Client: The target is the flagellar assembly protein FliW from Bacillaceae: MRITTKYHGEVDINPEQILLFPKGIPAFEEETQYTLLPFPNNDWFQILQSTNNPQLGFVTISPFVFFNDYDFLLDDASMEQLGYPSEGSIEILSILTVRDPFEDSTLNLQAPLVINRNEKIGKQLILNDTHYRIRHKISAN

The starting nanobody, numbered sequentially like the target, is: QLQLVESGGGLVQAGGSMRLSCAASRNSEPDLVGWHRQAPGKQRELVAKIFIFITNYADSVKGRFTISRDNTKNTVYLQMNSLKVEDTAVYYCAAAKNPKAWSYWGQGTQVTVSS

A model of the two together, with the target as the first chain:
Amino acid sequence: MRITTKYHGEVDINPEQILLFPKGIPAFEEETQYTLLPFPNNDWFQILQSTNNPQLGFVTISPFVFFNDYDFLLDDASMEQLGYPSEGSIEILSILTVRDPFEDSTLNLQAPLVINRNEKIGKQLILNDTHYRIRHKISAN
Amino acid sequence: QLQLVESGGGLVQAGGSMRLSCAASRNSEPDLVGWHRQAPGKQRELVAKIFIFITNYADSVKGRFTISRDNTKNTVYLQMNSLKVEDTAVYYCAAAKNPKAWSYWGQGTQVTVSS
């Protein structure tokens, strides 16, 4: 399957790589199909790219790279929406806002992306009852 | 195979300083490296980690410990200042391929802080 992207140009993707976000992502609810594309020259960052909107992609990374104690619970509704994932099938990603200098970049820990890799279903959660914020600097000090 | 070798441990008086080194084997440049410690009778805990050049610290060591990297020597350092008796532990260098799993461990180096 071929898709058009702003930063990668035309890319051939395996249809099995397509992730469905049935409710979309907040502010982009109509965009329901995404794929994870590699970030250039780095295996830790990925771009969550809309397959239908070339201009829509989110830079993501596992929040655990920077925040070892990051933790939250999936409520029953989220478990159902994700197809009742097993713990081993869950991938957690956070959207990174890139700054210059890079150490001023921030992660959105309040709204993680949760992906059931087996069912290829994703959802952005909103963590309302925690101390997590939408702009956590990746530099701890 | 990535191999990690710690050095720099020993005996130091409270209030003193010590630098630990973690050398990674040639042809390996781990992006994510962490220093962990295990005091007698306690669980191993992460003390500091460095991802490429971004650093993070446990609350117990913030402002006293500094993690750094010298890529020309493929070595990660832990500078420990204002040492306290409770910093006494075996210190381990570890590297990760996965942020949830520290896959490669050094043998550890003893740090003993005397009062």

Consultant: Every structure and binding effect we discuss is a computational prediction, not a laboratory measurement.

Client: Tell me whether P30N in the binder raises, lowers, or preserves binding to the target.

Consultant: It lowers predicted binding. P30, in CDR1, has no steady target contact, and the variant cannot be placed reliably, so contacts don't explain the loss. The parent sequence, our best design so far, stays unchanged.

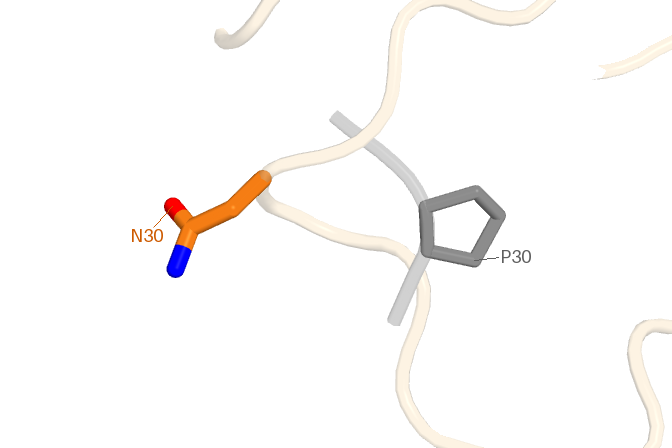
P30N overlaid on the parent pose, with the old side chain gray and the new orange; target residues, otherwise blue, are too distant to appear. Each close-up shows one of several predicted models, with close polar atoms joined by dashes; some don't hold up in repeat predictions, and the text doesn't count them.

Client: Does T55L/N56D/P99A cost us anything in binding?

Consultant: Yes, predicted binding drops. In the parent sequence, CDR2's T55 grazes target I138 and S139, N56 hydrogen-bonds to the backbone of target F66 and I138, and CDR3's P99 rests against target W44, F64 and V65. The variant has no dependable pose. Aspartate lacks asparagine's hydrogen-bond donor and alanine offers less surface than proline, so either might contribute.

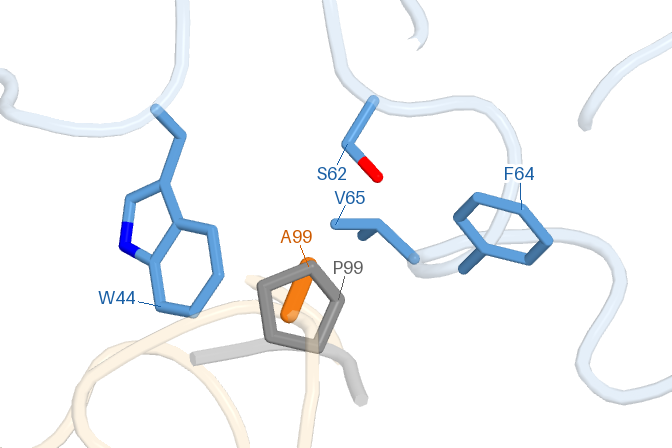
P99A with target W44, S62, F64 and V65.

Client: How would K49W/I52L/K97H change the interaction with the target?

Consultant: It would be expected to weaken it. K49 in CDR2 hydrogen-bonds to the backbone of target F64 and V65, while binder I52 and K97 only brush target N42 and W44, respectively. The new contacts are uncertain, but a rigid tryptophan probably cannot reproduce the bonds of lysine's flexible amine.

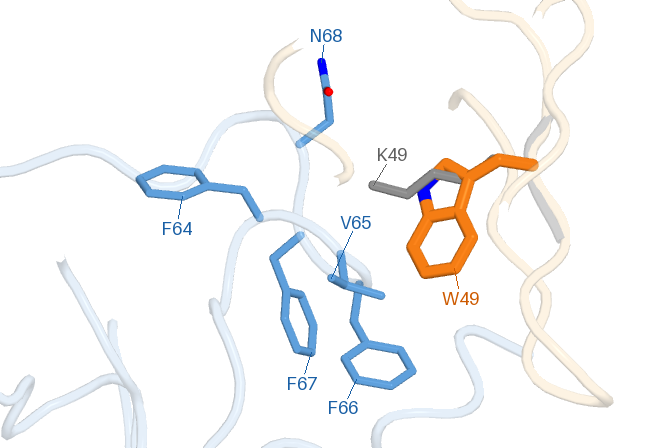
K49W overlaid on the parent pose, with target F64, V65, F66, F67 and N68.

Client: Does F53M/A96M/N98M raise, lower, or preserve binding?

Consultant: It lowers it in the prediction. CDR2's F53 lies against target F102, and CDR3's A96 and N98 lightly touch target W44. No convincing pose emerges for the variant. Two long methionines may crowd that tryptophan, though this step doesn't separate the mutations.

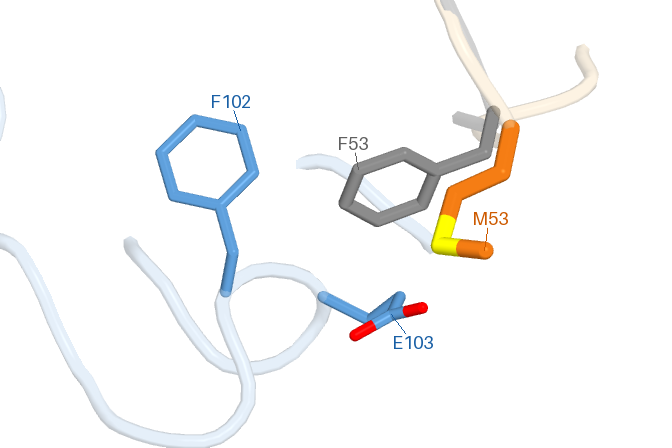
F53M with target F102 and E103.

Client: Does F53T alone cost us anything?

Consultant: No, it brings a large predicted gain and enters the parent sequence. Position 53 trades packing against target F102 for a hydrogen bond to target E103, and binder I52 takes up contact with F102. Binder K49 loses its packing with target F66, as does P99 with target F64 and V65. A small hydroxyl side chain seems to suit the glutamate while letting its neighbor cover the aromatic ring.

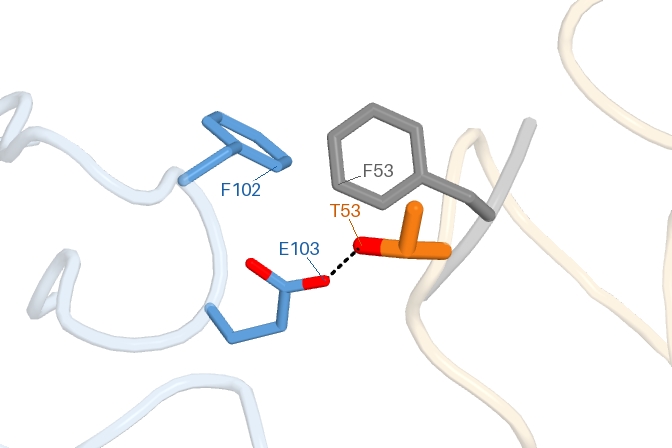
F53T with target F102 and E103.

Client: How would F51Y/T53N/I54S change the interaction?

Consultant: It would weaken it sharply, by prediction. In CDR2, F51 nestles among target W44, F45, I61, V65 and F66, T53 bonds to target E103, and I54 contacts target F66, F102, E103 and I138. The variant's placement is unresolved, but burying new hydroxyls against this largely hydrophobic surface is plausibly costly.

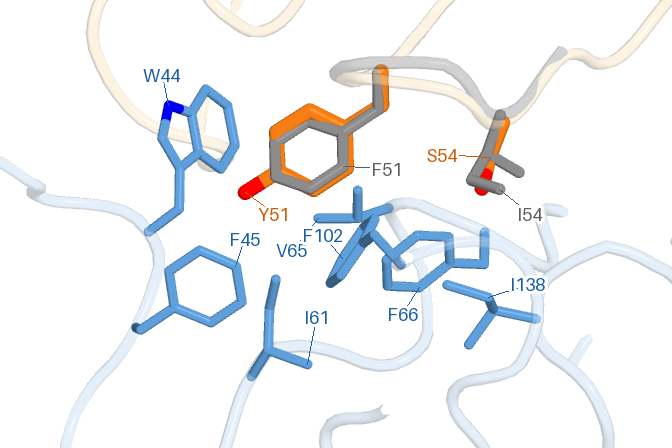
F51Y/I54S overlaid on the parent pose, with target W44, F45, I61, V65, F66, F102 and I138.

Client: Tell me whether F51L/I54S/A96D raises, lowers, or preserves binding.

Consultant: It greatly lowers predicted binding. The binder gives up the ring at 51 and the hydrophobic branch at 54, and gains a charge where A96 now sits against target W44. Any of these could spoil nonpolar packing, and there is no trustworthy pose to distinguish them.

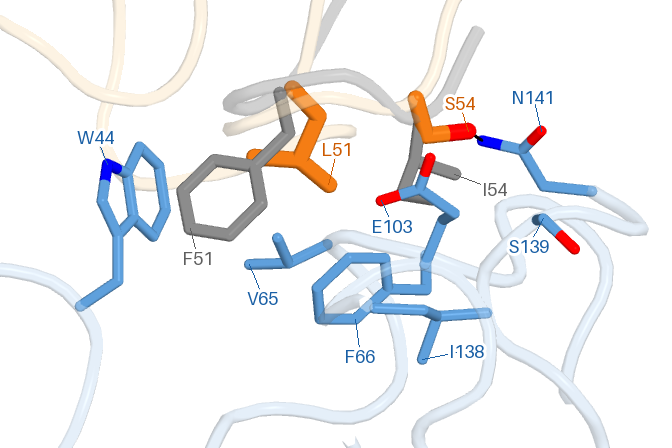
F51L/I54S with target W44, V65, F66, E103 and I138.

Client: Does K97M/N98F/K100N cost us any binding?

Consultant: Yes, modelled binding falls. In CDR3, F98 packs against target D43 and W44, where N98 only skimmed W44. M97 grazes W44 as the lysine did, and N100 adds a faint touch there. Binder D31 gains a hydrogen bond to target N42 and K49 regains target F66, but binder D31 and P99 lose their packing with W44, and I52 with target F102. The new contacts may come at the expense of more useful ones.

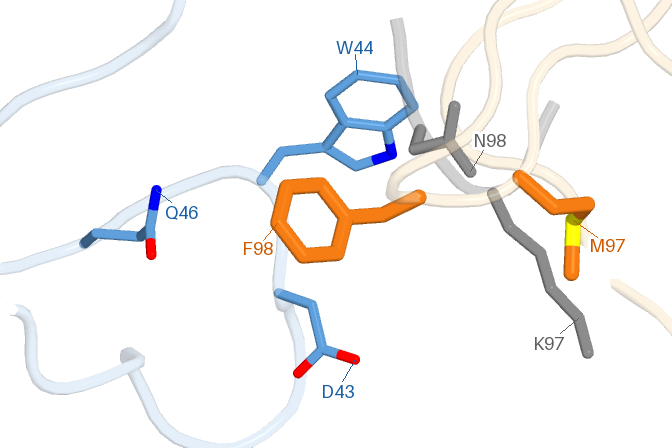
K97M/N98F with target D43, W44 and Q46.

Client: What would F51M/N56S/K97Y do to the interaction?

Consultant: It is predicted to weaken it severely. In the parent sequence, F51 fills the hydrophobic patch, N56 hydrogen-bonds to target N68 and the F66 backbone, and K97 hardly reaches target W44. The variant doesn't dock convincingly. Methionine may be a poor substitute for a flat ring, and serine may be too short for those bonds.

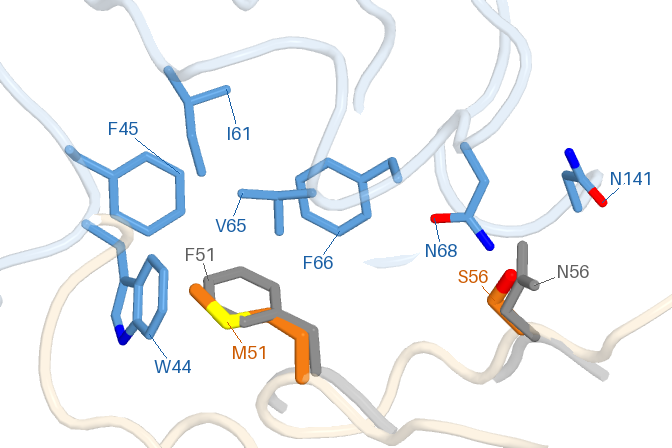
F51M/N56S with target W44, F45, I61, V65, F66 and N68.

Client: Does A96L raise, lower, or preserve binding?

Consultant: It lowers computed binding by a wide margin. The methyl group of binder A96 sits against target W44, and with leucine no reliable pose is found. Since this mutation stands alone, it suggests there is little room for a larger side chain.

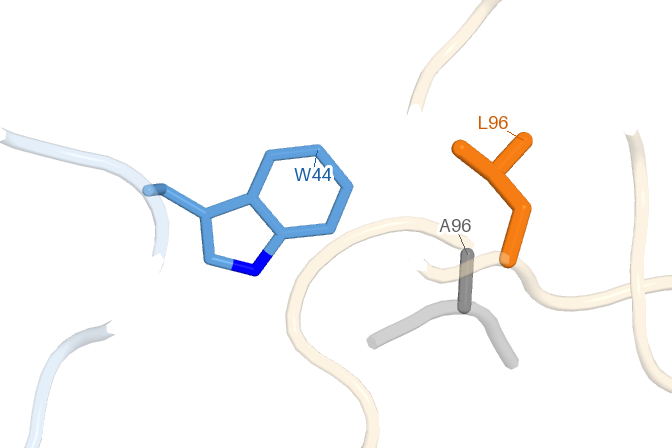
A96L with target W44.

Client: Is there a binding cost to I54V?

Consultant: Yes, binding is predicted to decline. Binder V54 touches the same target residues as isoleucine, namely F66, F102, E103 and I138, so its partners don't explain the loss. Being one carbon smaller, valine probably fills the space less completely.

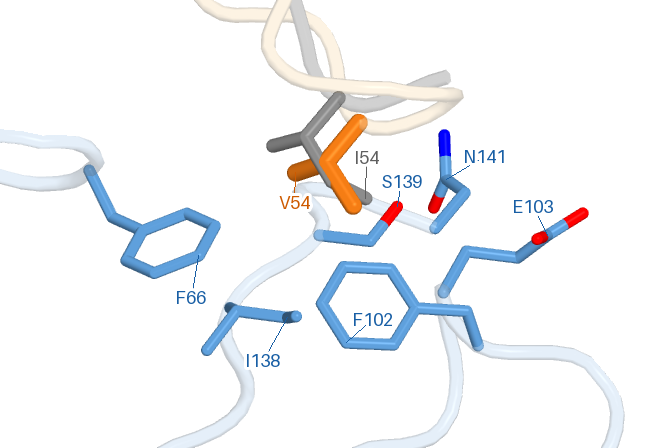
I54V with target F66, F102, E103 and I138.

Client: How would D31R/I54V/A96S change the interaction?

Consultant: It would weaken it greatly in the model. CDR1's R31 keeps the aspartate's contact with target W44, and V54 keeps its partners. However, S96 only grazes W44 where alanine packed against it, and binder N56 loses its bond to the target F66 backbone. These losses may add to the cost of valine.

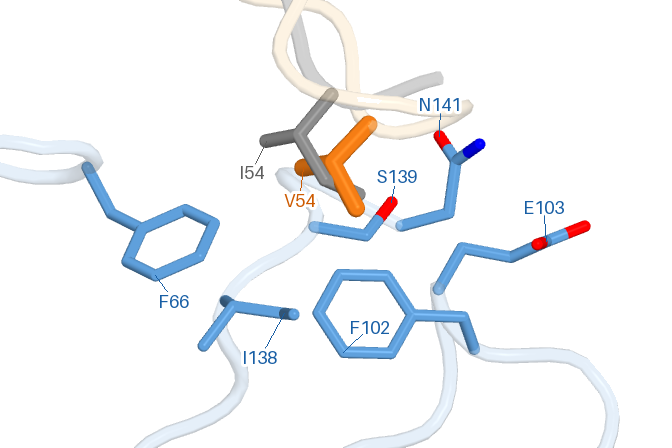
I54V with target F66, F102, E103, I138, S139 and N141.

Client: Say whether I52P/I54L/P99N raises, lowers, or preserves binding.

Consultant: It lowers predicted binding steeply. Binder I52 lies against target F45 and F102, I54 against the patch around target F66, and P99 against target W44 and S62. Their replacements can't be located with confidence. Proline might distort CDR2, leucine branches differently from isoleucine, and asparagine puts a polar group beside the tryptophan.

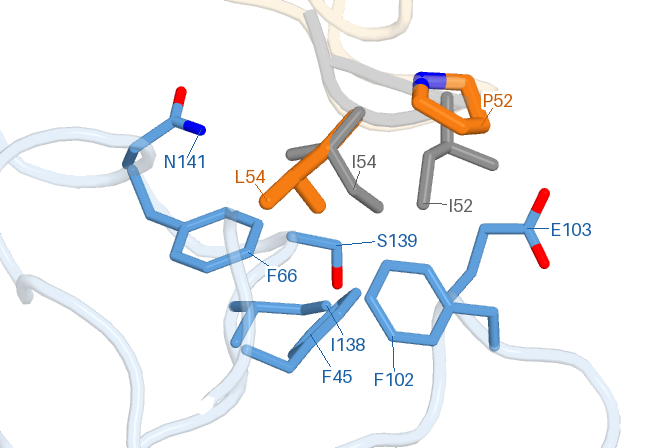
I52P/I54L overlaid on the parent pose, with target F45, F66, F102, E103 and I138.

Client: Does I54L/T55S/P99Q cost us anything?

Consultant: Yes, a great deal of predicted binding. Binder T55 bonds to target N141 through its backbone, which serine could in principle preserve, though the variant's pose is uncertain. As in the previous step, binder I54 and P99 change together, so I suspect their lost packing without being able to blame either.

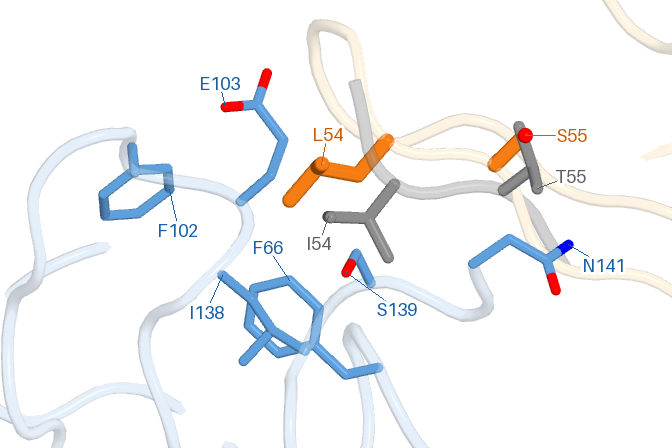
I54L/T55S with target F66, F102, E103, I138 and N141.

Client: How would P30N/N56V/K100R change the interaction?

Consultant: It would strengthen it greatly, by prediction, and all three join the parent sequence. Unlike the proline, binder N30 reaches the target, hydrogen-bonding to the N41 backbone and packing against N42. V56 exchanges hydrogen bonds with target F66 and N68 for nonpolar contact with F66. R100, like the lysine, has no steady contact, and binder D31 loses its packing with target W44. P30N alone was unfavorable in the starting design, so any benefit from it seems to depend on the surrounding sequence.

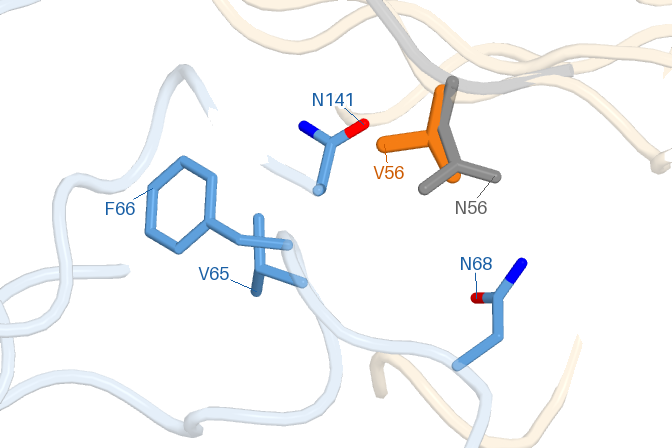
N56V with target V65, F66, N68 and N141.

Client: Does D31M/L32D/T53N raise, lower, or preserve binding?

Consultant: It lowers expected binding drastically. In CDR1, D31 just brushes target W44 while L32 packs against it, and CDR2's T53 bonds to target E103. The variant lacks a credible pose. A carboxylate at 32 probably suits the tryptophan poorly, and asparagine may not match threonine's bonding geometry.

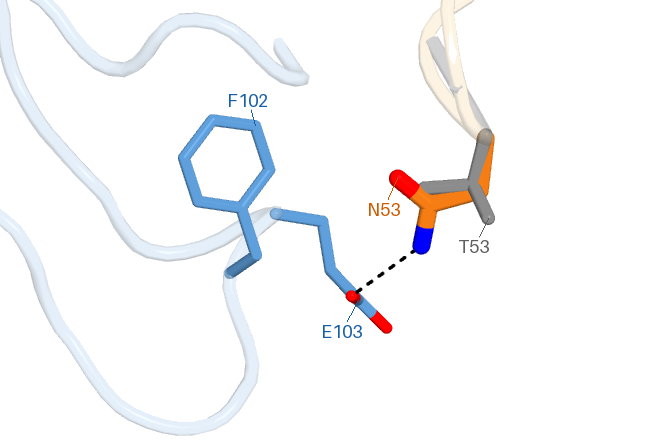
T53N with target F102 and E103.

Client: Does S28I/I52L/T55P cost us anything in binding?

Consultant: No, it gains predicted binding, and the mutations are kept. Binder L52 contacts target F45 and F102 as isoleucine did, P55 retains the backbone hydrogen bond to target N141, and position 28 in CDR1 still has no steady partner. Those unchanged contacts don't explain the gain. Proline might steady CDR2, or leucine might fit more snugly.

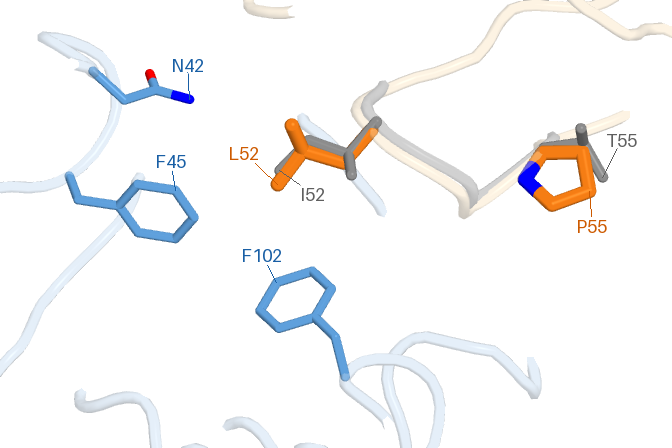
I52L/T55P with target N42, F45 and F102.

Client: Which design is best overall?

Consultant: The one carrying S28I/P30N/I52L/F53T/T55P/N56V/K100R, which has a confidently modelled interface and is predicted to bind far better than the start: QLQLVESGGGLVQAGGSMRLSCAASRNIENDLVGWHRQAPGKQRELVAKIFLTIPVYADSVKGRFTISRDNTKNTVYLQMNSLKVEDTAVYYCAAAKNPRAWSYWGQGTQVTVSS

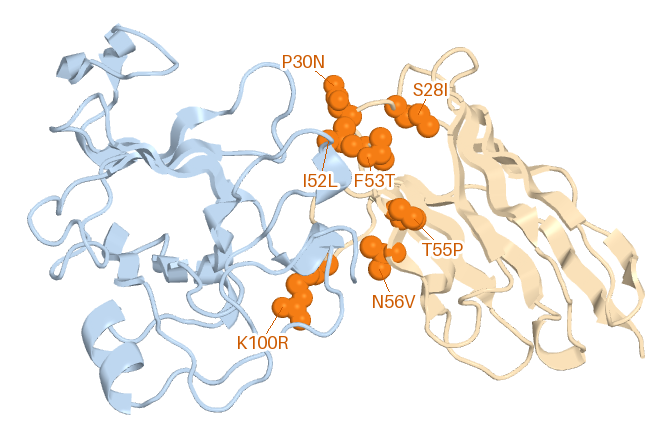
The final complex, with the target pale blue, the binder pale orange and side chains that differ from the start as orange spheres.

Client: What does this target want from a binder?

Consultant: The predictions favor a closely fitted, hydrophobic CDR2. That means phenylalanine at 51 against target W44, F45, I61, V65 and F66, a branched aliphatic residue at 52 against target F45 and F102, and isoleucine at 54 against target F66, F102 and I138. Threonine at 53, bonding to target E103, is the one gain traced to a single mutation. Binder P55 and V56 are favored too, but only as parts of combined steps.

Around target W44, the favored designs keep nonpolar L32, small A96 and P99. Hydrogen bonds complete the interface: binder N30 to the target N41 backbone, binder K49 to target N68 and the F64 and V65 backbone, and the binder's P55 backbone and framework K62 to target N141. Binder R100 also lies against target F64 in the final model.

The predictions argue most directly against enlarging binder A96 to leucine or trimming I54 to valine. With less certainty, because those mutations come in groups, they also discourage replacing K49, F51 or P99, and putting polar or charged side chains at 32, 54 or 96.